Sequence changes in a nanobody against a DNA-binding protein

The target is a DNA-binding protein, and the sequence used may be only one domain of it.

Target sequence: MNKNDANMKKWMEENIIRGMDAHKITGQSRTAFVSSCNRGIIKPFVTLNLNSESTKPTHLYLKRDLLAYKDHLEQKKKK

Starting nanobody, numbered sequentially from its first residue: EVQLVESGGGLVQAGGFLRLSCELRGSTFGDRPAAWFRQAPGKEREFVAGMSFSTEYAEFVKGRFTISRDNAKSTVYLQMSSLKPEDTAIYFCARGDYNIDLTKPELWEYWGRGTQVTVSS

The predicted pose of the binder on its target:
């Protein structure tokens, strides 16, 4: 594995969160997180769909984006 | 305190150009979402250009306007060229903390006060 690939692998391991795990970072129920996504309130970092015939794309999120959204949700509760 | 300060608006003849600036005071843009919206009298605020992990442009301005950022100056720009009278509006800068649907004005948390762009025929 060359140095560029190794650096990217490490970065992805530290920063990429699967869509199924994202709600754990935001502190929402899975249903609430899905609703947020469907309304466009938070969008993925990247969406993978190599086959346009696929009915279910894979969404990957940035950890820092999810943490920022969590902070937004906590600030909204104070108001 | 976080403030967005737009500048660079003014009166320009059709076919002219302007560069709008949006300076973020009290924080940095980094790679956080930013956008430009505009509002003409009697109309709803509409999306012009935005950037998050990638850039987006409204169809009506694509090719004529370019959004960019300079993180060292905590500033986002809108370079406007081939201006038309229809571009006359107040232009607002917006900033968010995470990736949203950039085209929906109700999702943006921070707004500037706007800068007037007037394009004469």
């Amino acid at each position: 594995m060359n140095k560029n690939d190794a650096n990217m692998k490490k970065w992805m391991e530290e920063n990429i969160i699967r869509g199924m795990d994202a709600h754990k970072i935001t502190g929402q129920s899975r249903t609430a997180f899905v609703s947020s996504c469907n309304r466009g309130i938070i969008k993925p970092f990247v969406t993978l769909n190599l086959n346009s015939e696929s009915t279910k794309p894979t969404h990957l999120y940035l950890k820092r984006d999810l943490l920022a959204y969590k902070d937004h949700l906590e600030q909204k509760k104070k108001k | 305190e976080v403030q967005l300060v737009e500048s660079g608006g003014g009166l320009v003849q059709a076919g002219g150009f302007l560069r709008l600036s949006c300076e973020l005071r009290g924080s940095t843009f980094g790679d956080r979402p930013a956008a430009w919206f505009r509002q003409a009298p009697g109309k709803e605020r509409e999306f012009v250009a935005g950037m998050s992990f990638s850039t987006e442009y409204a169809e009506f301005v694509k090719g004529r306007f370019t959004i960019s950022r300079d993180n060292a100056k905590s500033t986002v720009y809108l370079q406007m060229s081939s201006l038309k009278p229809e571009d006359t509006a107040i232009y607002f800068c917006a900033r968010g903390d995470y990736n949203i649907d950039l085209t929906k004005p109700e999702l943006w948390e921070y707004w500037g006060r706007g800068t007037q762009v007037t394009v004469s025929s």

Every structure and every effect described here was computed, by predicting the complex and judging its binding interface; nothing was measured, and whether any of these designs really binds is unknown.

The first variant carried D31Q + L107G and was predicted to bind far worse than the starting design, which stayed the running best. D31, in the binder's CDR1, had formed a salt bridge with the target's R64, and L107, in CDR3, had packed against I41 in a target loop. The variant's predicted pose was too uncertain for new contacts to be read. Glutamine has no charge to pair with R64 and glycine has no side chain to cover I41, so either loss may have contributed, but the pair cannot be separated.

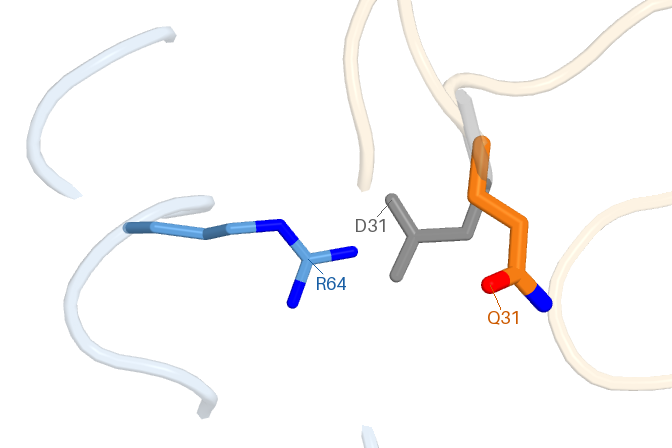
D31Q, laid onto the earlier design's pose, beside the target's R64, with the old side chain in gray, the new one in orange and the target residue in blue. In every panel, a dashed line is a polar contact in that particular model; the text counts only contacts that most of the models share.

The next variant changed a single CDR2 residue, F53L, and it too was predicted to bind far worse; the starting design was kept. F53 had packed on F45 and L62, two hydrophobic residues in the target's strands. Leucine is also hydrophobic, yet the model no longer placed the binder reliably. The likely difference is the aromatic ring, which leucine lacks.

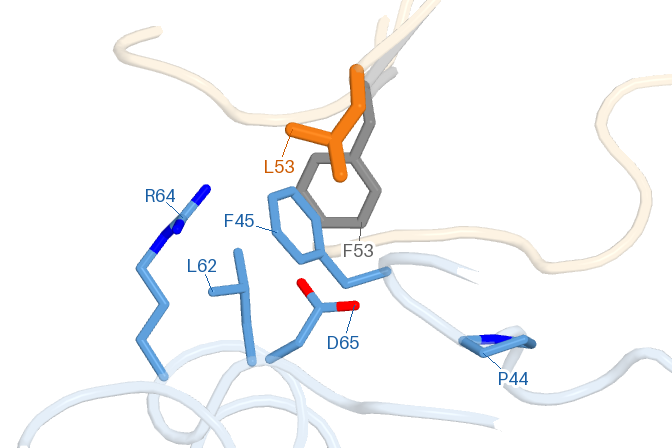
F53L, laid onto the earlier design's pose, near the target's P44, F45, L62, R64 and D65.

F53Y + D101R came next. This variant was predicted to bind far worse than the running best, still the starting design. Before the change, F53 covered F45 and L62, while D101 in CDR3 packed on the target's G40 and bonded to it backbone to backbone. No dependable pose emerged to show what replaced these contacts. D101R swapped a small negative side chain for a long positive one, a drastic change beside G40, but with both mutations present the blame could not be assigned.

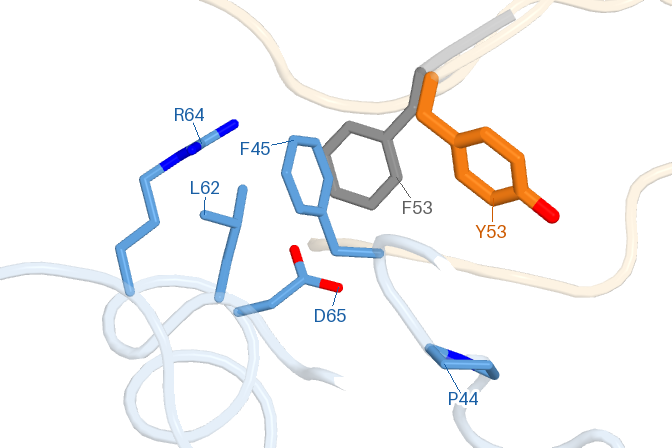
F53Y, laid onto the earlier design's pose, near the target's P44, F45, L62, R64 and D65.

The fourth variant joined D31Q + F53V, and the prediction was again far worse, leaving the starting design in place. The D31 salt bridge with R64 and the F53 packing on F45 and L62 were both put at risk, and the resulting pose could not be trusted. Valine is smaller than phenylalanine and has no ring, so it probably covered the hydrophobic strand residues less well. D31Q may have added to the harm by removing a charge.

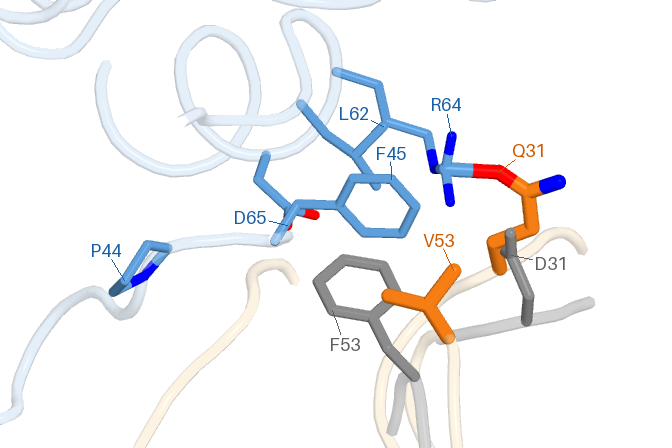
F53V and D31Q near the target's P44, F45, L62, R64 and D65.

Two CDR3 positions changed together in Y98F + L107F, and this variant was predicted to bind better, becoming the running best. Y98 had packed on I42 in the target loop and on D65, A68, Y69 and H72 along a helix; F98 kept all of these and added I41. L107 had touched only I41, whereas F107 reached R39, G40 and I41. Nearby, I100 also came to pack on I41, while N99 lost a backbone hydrogen bond to D65. The gain plausibly came from broader hydrophobic and aromatic cover over I41, though the two mutations were not tested apart.

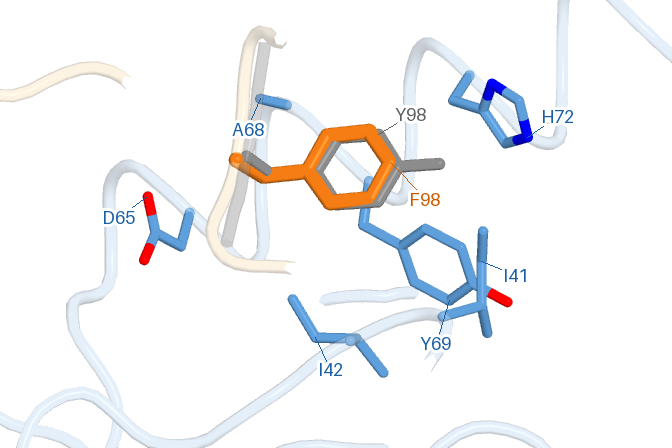
Y98F near the target's I41, I42, D65, A68, Y69 and H72.

On this new background, N99D + D101N was predicted to bind far worse, and the running best did not change. N99 had packed on K43, paired with it backbone to backbone, and used its side chain to bond to the backbone of P44. D101 had packed on G40 and paired with its backbone. None of this could be traced in the variant, whose pose was unreliable. The mutations moved a negative charge from one position to the other while altering side-chain size very little, so charge and polarity at these sites may matter, but which change did the damage is unknown.

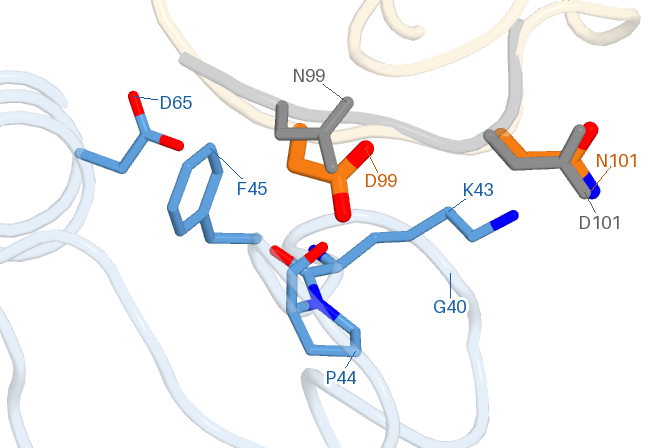
N99D and D101N, laid onto the earlier design's pose, near the target's G40, K43, P44, F45 and D65.

F98G + E109G followed, with a prediction far worse than the running best, which was retained. F98 had been the broadest hydrophobic contact, spanning I41, I42, D65, A68, Y69 and H72, and E109 had held a hydrogen bond to H72. Glycine offers neither a ring nor a polar side chain. The model gave no firm placement for the variant, and the loss of the ring at 98 was a probable cause, although E109G could have shared in it.

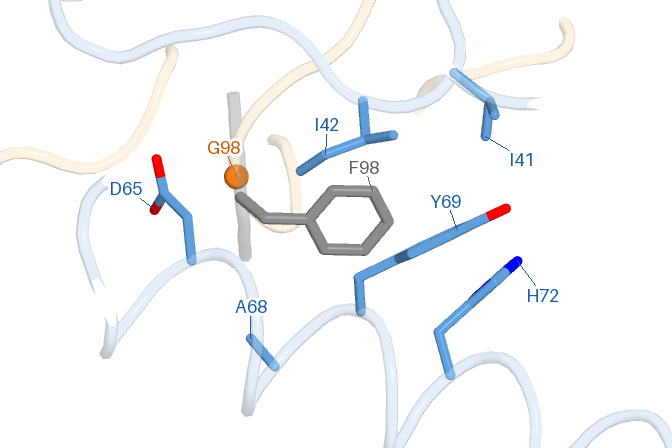
F98G, laid onto the earlier design's pose, near the target's I41, I42, D65, A68, Y69 and H72.

A single CDR1 mutation, R32E, was predicted to bind far worse, so the running best stood. R32 had rested against the target's R64 despite their like charges. A glutamate there might have been expected to suit R64 better, since the charges would be opposite, yet the predicted pose lost its certainty. The contacts do not explain this result.

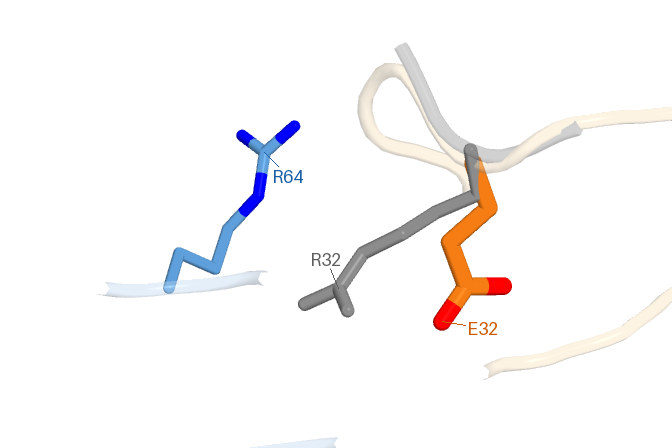
R32E, laid onto the earlier design's pose, beside the target's R64.

F98N, tested alone, was predicted to bind far worse and was not carried forward. It replaced the ring that lay over I41, I42, A68 and Y69, and beside D65 and H72, with a small polar side chain. No trustworthy set of new contacts resulted. Because this was the only mutation, it ties the loss to position 98, where asparagine was probably too small and too polar for a largely hydrophobic surface.

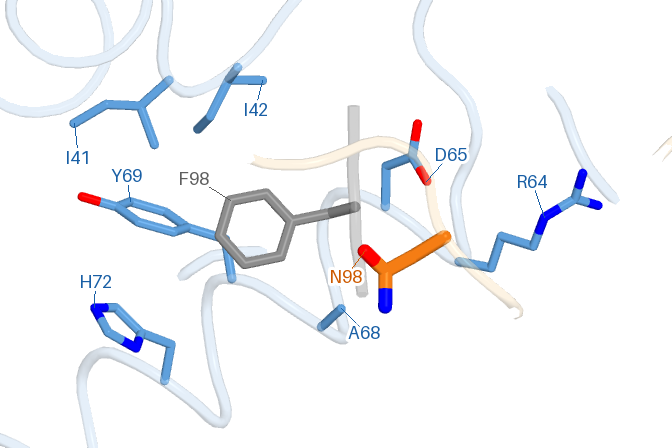
F98N near the target's I41, I42, R64, D65, A68, Y69 and H72.

The next variant, N99S + F107Y, was predicted to bind far worse than the running best, which remained unchanged. Here the new contacts could be read. S99 kept the backbone pairing with K43 and its own backbone bonded to D65, but the packing on K43 and the side-chain bond to the backbone of P44 were gone. Y107 still packed on G40 and I41 and bonded to the backbone of R39, in place of the former packing there. The shorter serine probably gave up useful reach, but F107Y was present too, so the cause stayed open.

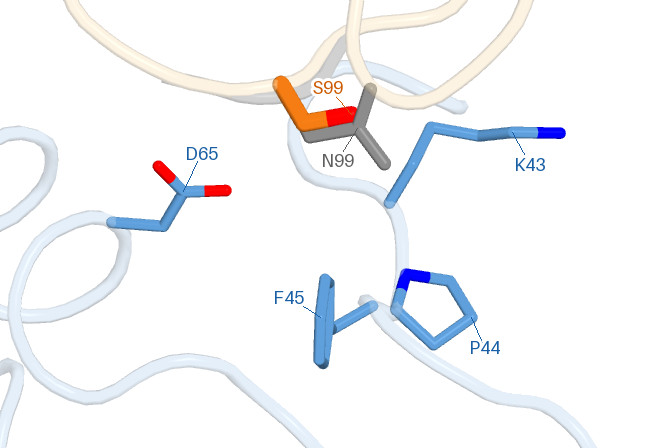
N99S near the target's K43, P44, F45 and D65.

R32Y returned to CDR1 and was predicted to bind far worse; the running best was kept. The arginine's packing against R64 was replaced by an aromatic side chain without charge, and again the pose was not dependable. Glutamate and tyrosine differ greatly in charge and shape, yet both fared badly here. Arginine was therefore favored at 32, for reasons its contact with R64 does not reveal.

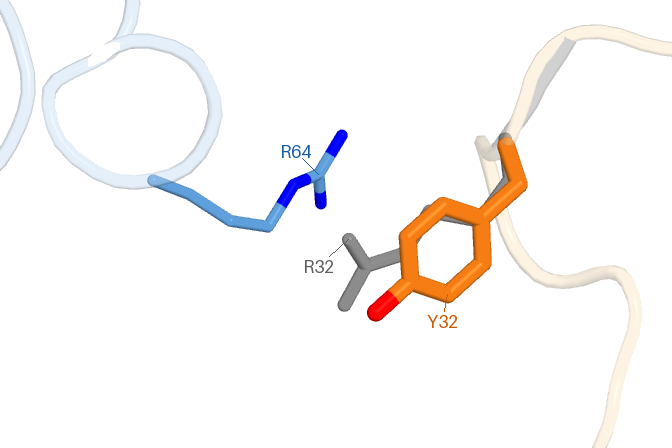
R32Y, laid onto the earlier design's pose, beside the target's R64.

D97L + F98Y was predicted to bind about as well as the running best, and so did not replace it. Position 97 made only slight contact with D65 and A68, as aspartate and as leucine alike. Y98 kept the packing on I42, D65, A68, Y69 and H72 but not on I41, and I100 also lost its contact with I41. Tyrosine preserved the aromatic ring at 98, which probably explains why so much of the interface survived.

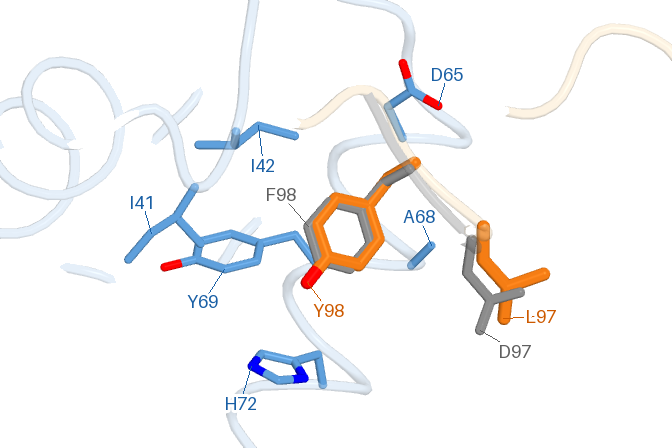
F98Y and D97L near the target's I41, I42, D65, A68, Y69 and H72.

D31S + D97P was predicted to bind far worse, leaving the running best as it was. In that design D31 only grazed R64, and D97 lay lightly against D65 and A68. The variant's placement was too doubtful to compare contacts. Serine removed the negative charge facing R64, while proline put a rigid residue into CDR3; either could have been responsible.

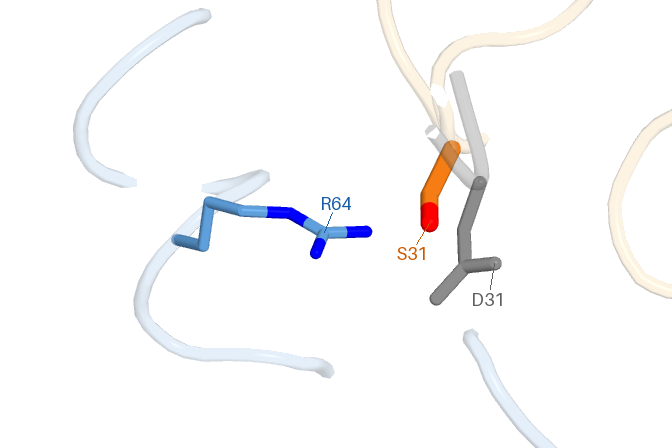
D31S, laid onto the earlier design's pose, beside the target's R64.

E109R, a lone mutation in CDR3, was predicted to bind better and became the running best. E109 had made a hydrogen bond to H72; R109 made one to Q75 instead. Exchanging one hydrogen bond for another does not by itself account for the gain, but the improvement belongs to this mutation alone.

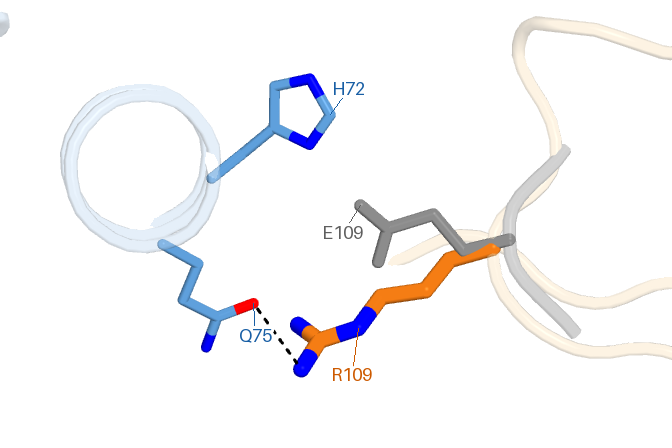
E109R near the target's H72 and Q75.

I100G, also alone, was predicted to bind far worse and was set aside. I100 had packed on I41, while G100 only skimmed G40, I41, I42 and K43. Other contacts shifted: F53 packed on P44, E56 formed a salt bridge with K43 and N99 bonded to D65, but F98 lost I42, N99 lost the backbone of P44 and D101 no longer packed on G40. The new contacts evidently did not compensate in the model, and the missing bulk at 100 was a likely source of the trouble.

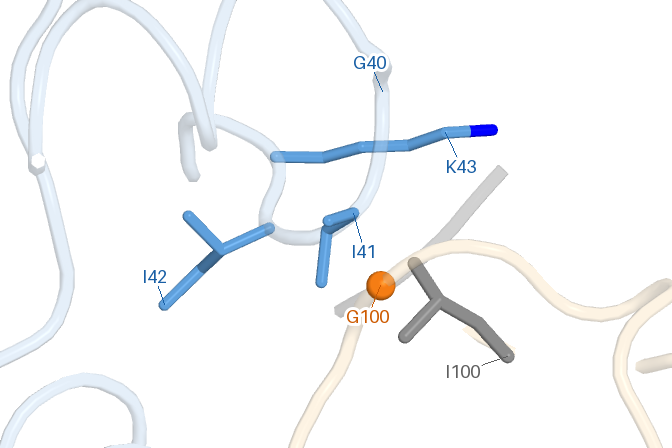
I100G near the target's G40, I41, I42 and K43.

F53Y + G96A was predicted to bind better and became the running best. Y53 kept the packing on F45 and L62, added D65, and formed a hydrogen bond to D65, something phenylalanine's side chain could not do. Position 96 had no steady contact with the target before or after. N99 gained a side-chain bond to the backbone of K43, while I100 lost its packing on I41. The polar group on Y53 offers a plausible reason for the gain, though a share from G96A cannot be excluded.

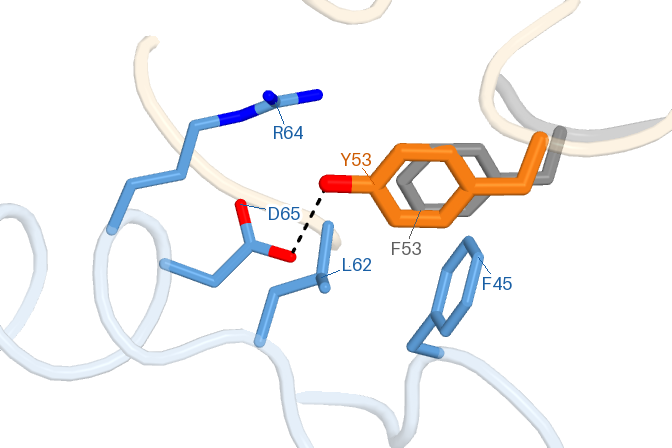
F53Y near the target's F45, L62, R64 and D65.

That last variant was the overall best. It carried F53Y, G96A, Y98F, L107F and E109R, and was predicted to bind far better than the starting design.

Final nanobody sequence: EVQLVESGGGLVQAGGFLRLSCELRGSTFGDRPAAWFRQAPGKEREFVAGMSYSTEYAEFVKGRFTISRDNAKSTVYLQMSSLKPEDTAIYFCARADFNIDLTKPEFWRYWGRGTQVTVSS

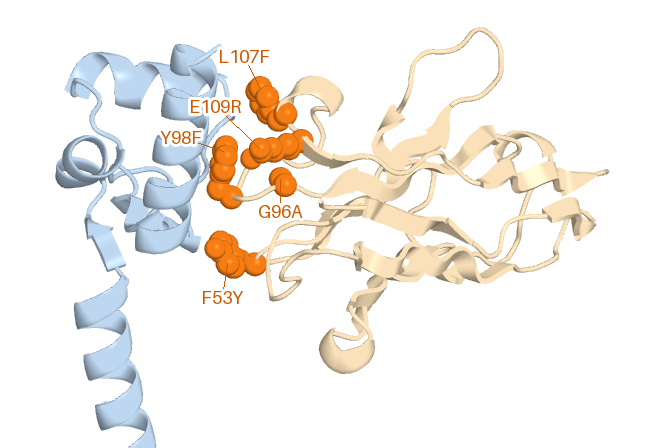
The whole final complex, with the target in pale blue, the binder in pale orange and the side chains that differ from the start as orange spheres.

Taken together, the predictions favored a binder that laid aromatic side chains over this target's hydrophobic patches. Position 98 carried much of the interface, over I41, I42, A68 and Y69: phenylalanine and tyrosine both served, while asparagine alone failed and glycine failed in company. Position 53 also favored a ring, against F45 and L62. Leucine alone was poor there, and tyrosine, able to bond to D65, appeared in both a losing and a winning pair, so its partner and background mattered. At 107, phenylalanine was part of a gain, while glycine and tyrosine appeared only in losing pairs.

Around the G40 to P44 loop, the predictions favored keeping N99 and D101, whose backbone pairings and packing held the loop, although their replacements were never tested singly. D31, a negative partner for R64, deserved the same caution. R32 was best left as arginine, and I100 was better than glycine, even though its packing on I41 came and went without settling the outcome. Arginine was preferred to glutamate at 109. The changes to avoid, by these predictions, were small or polar replacements at 98, loss of the ring at 53, and glycine at 100.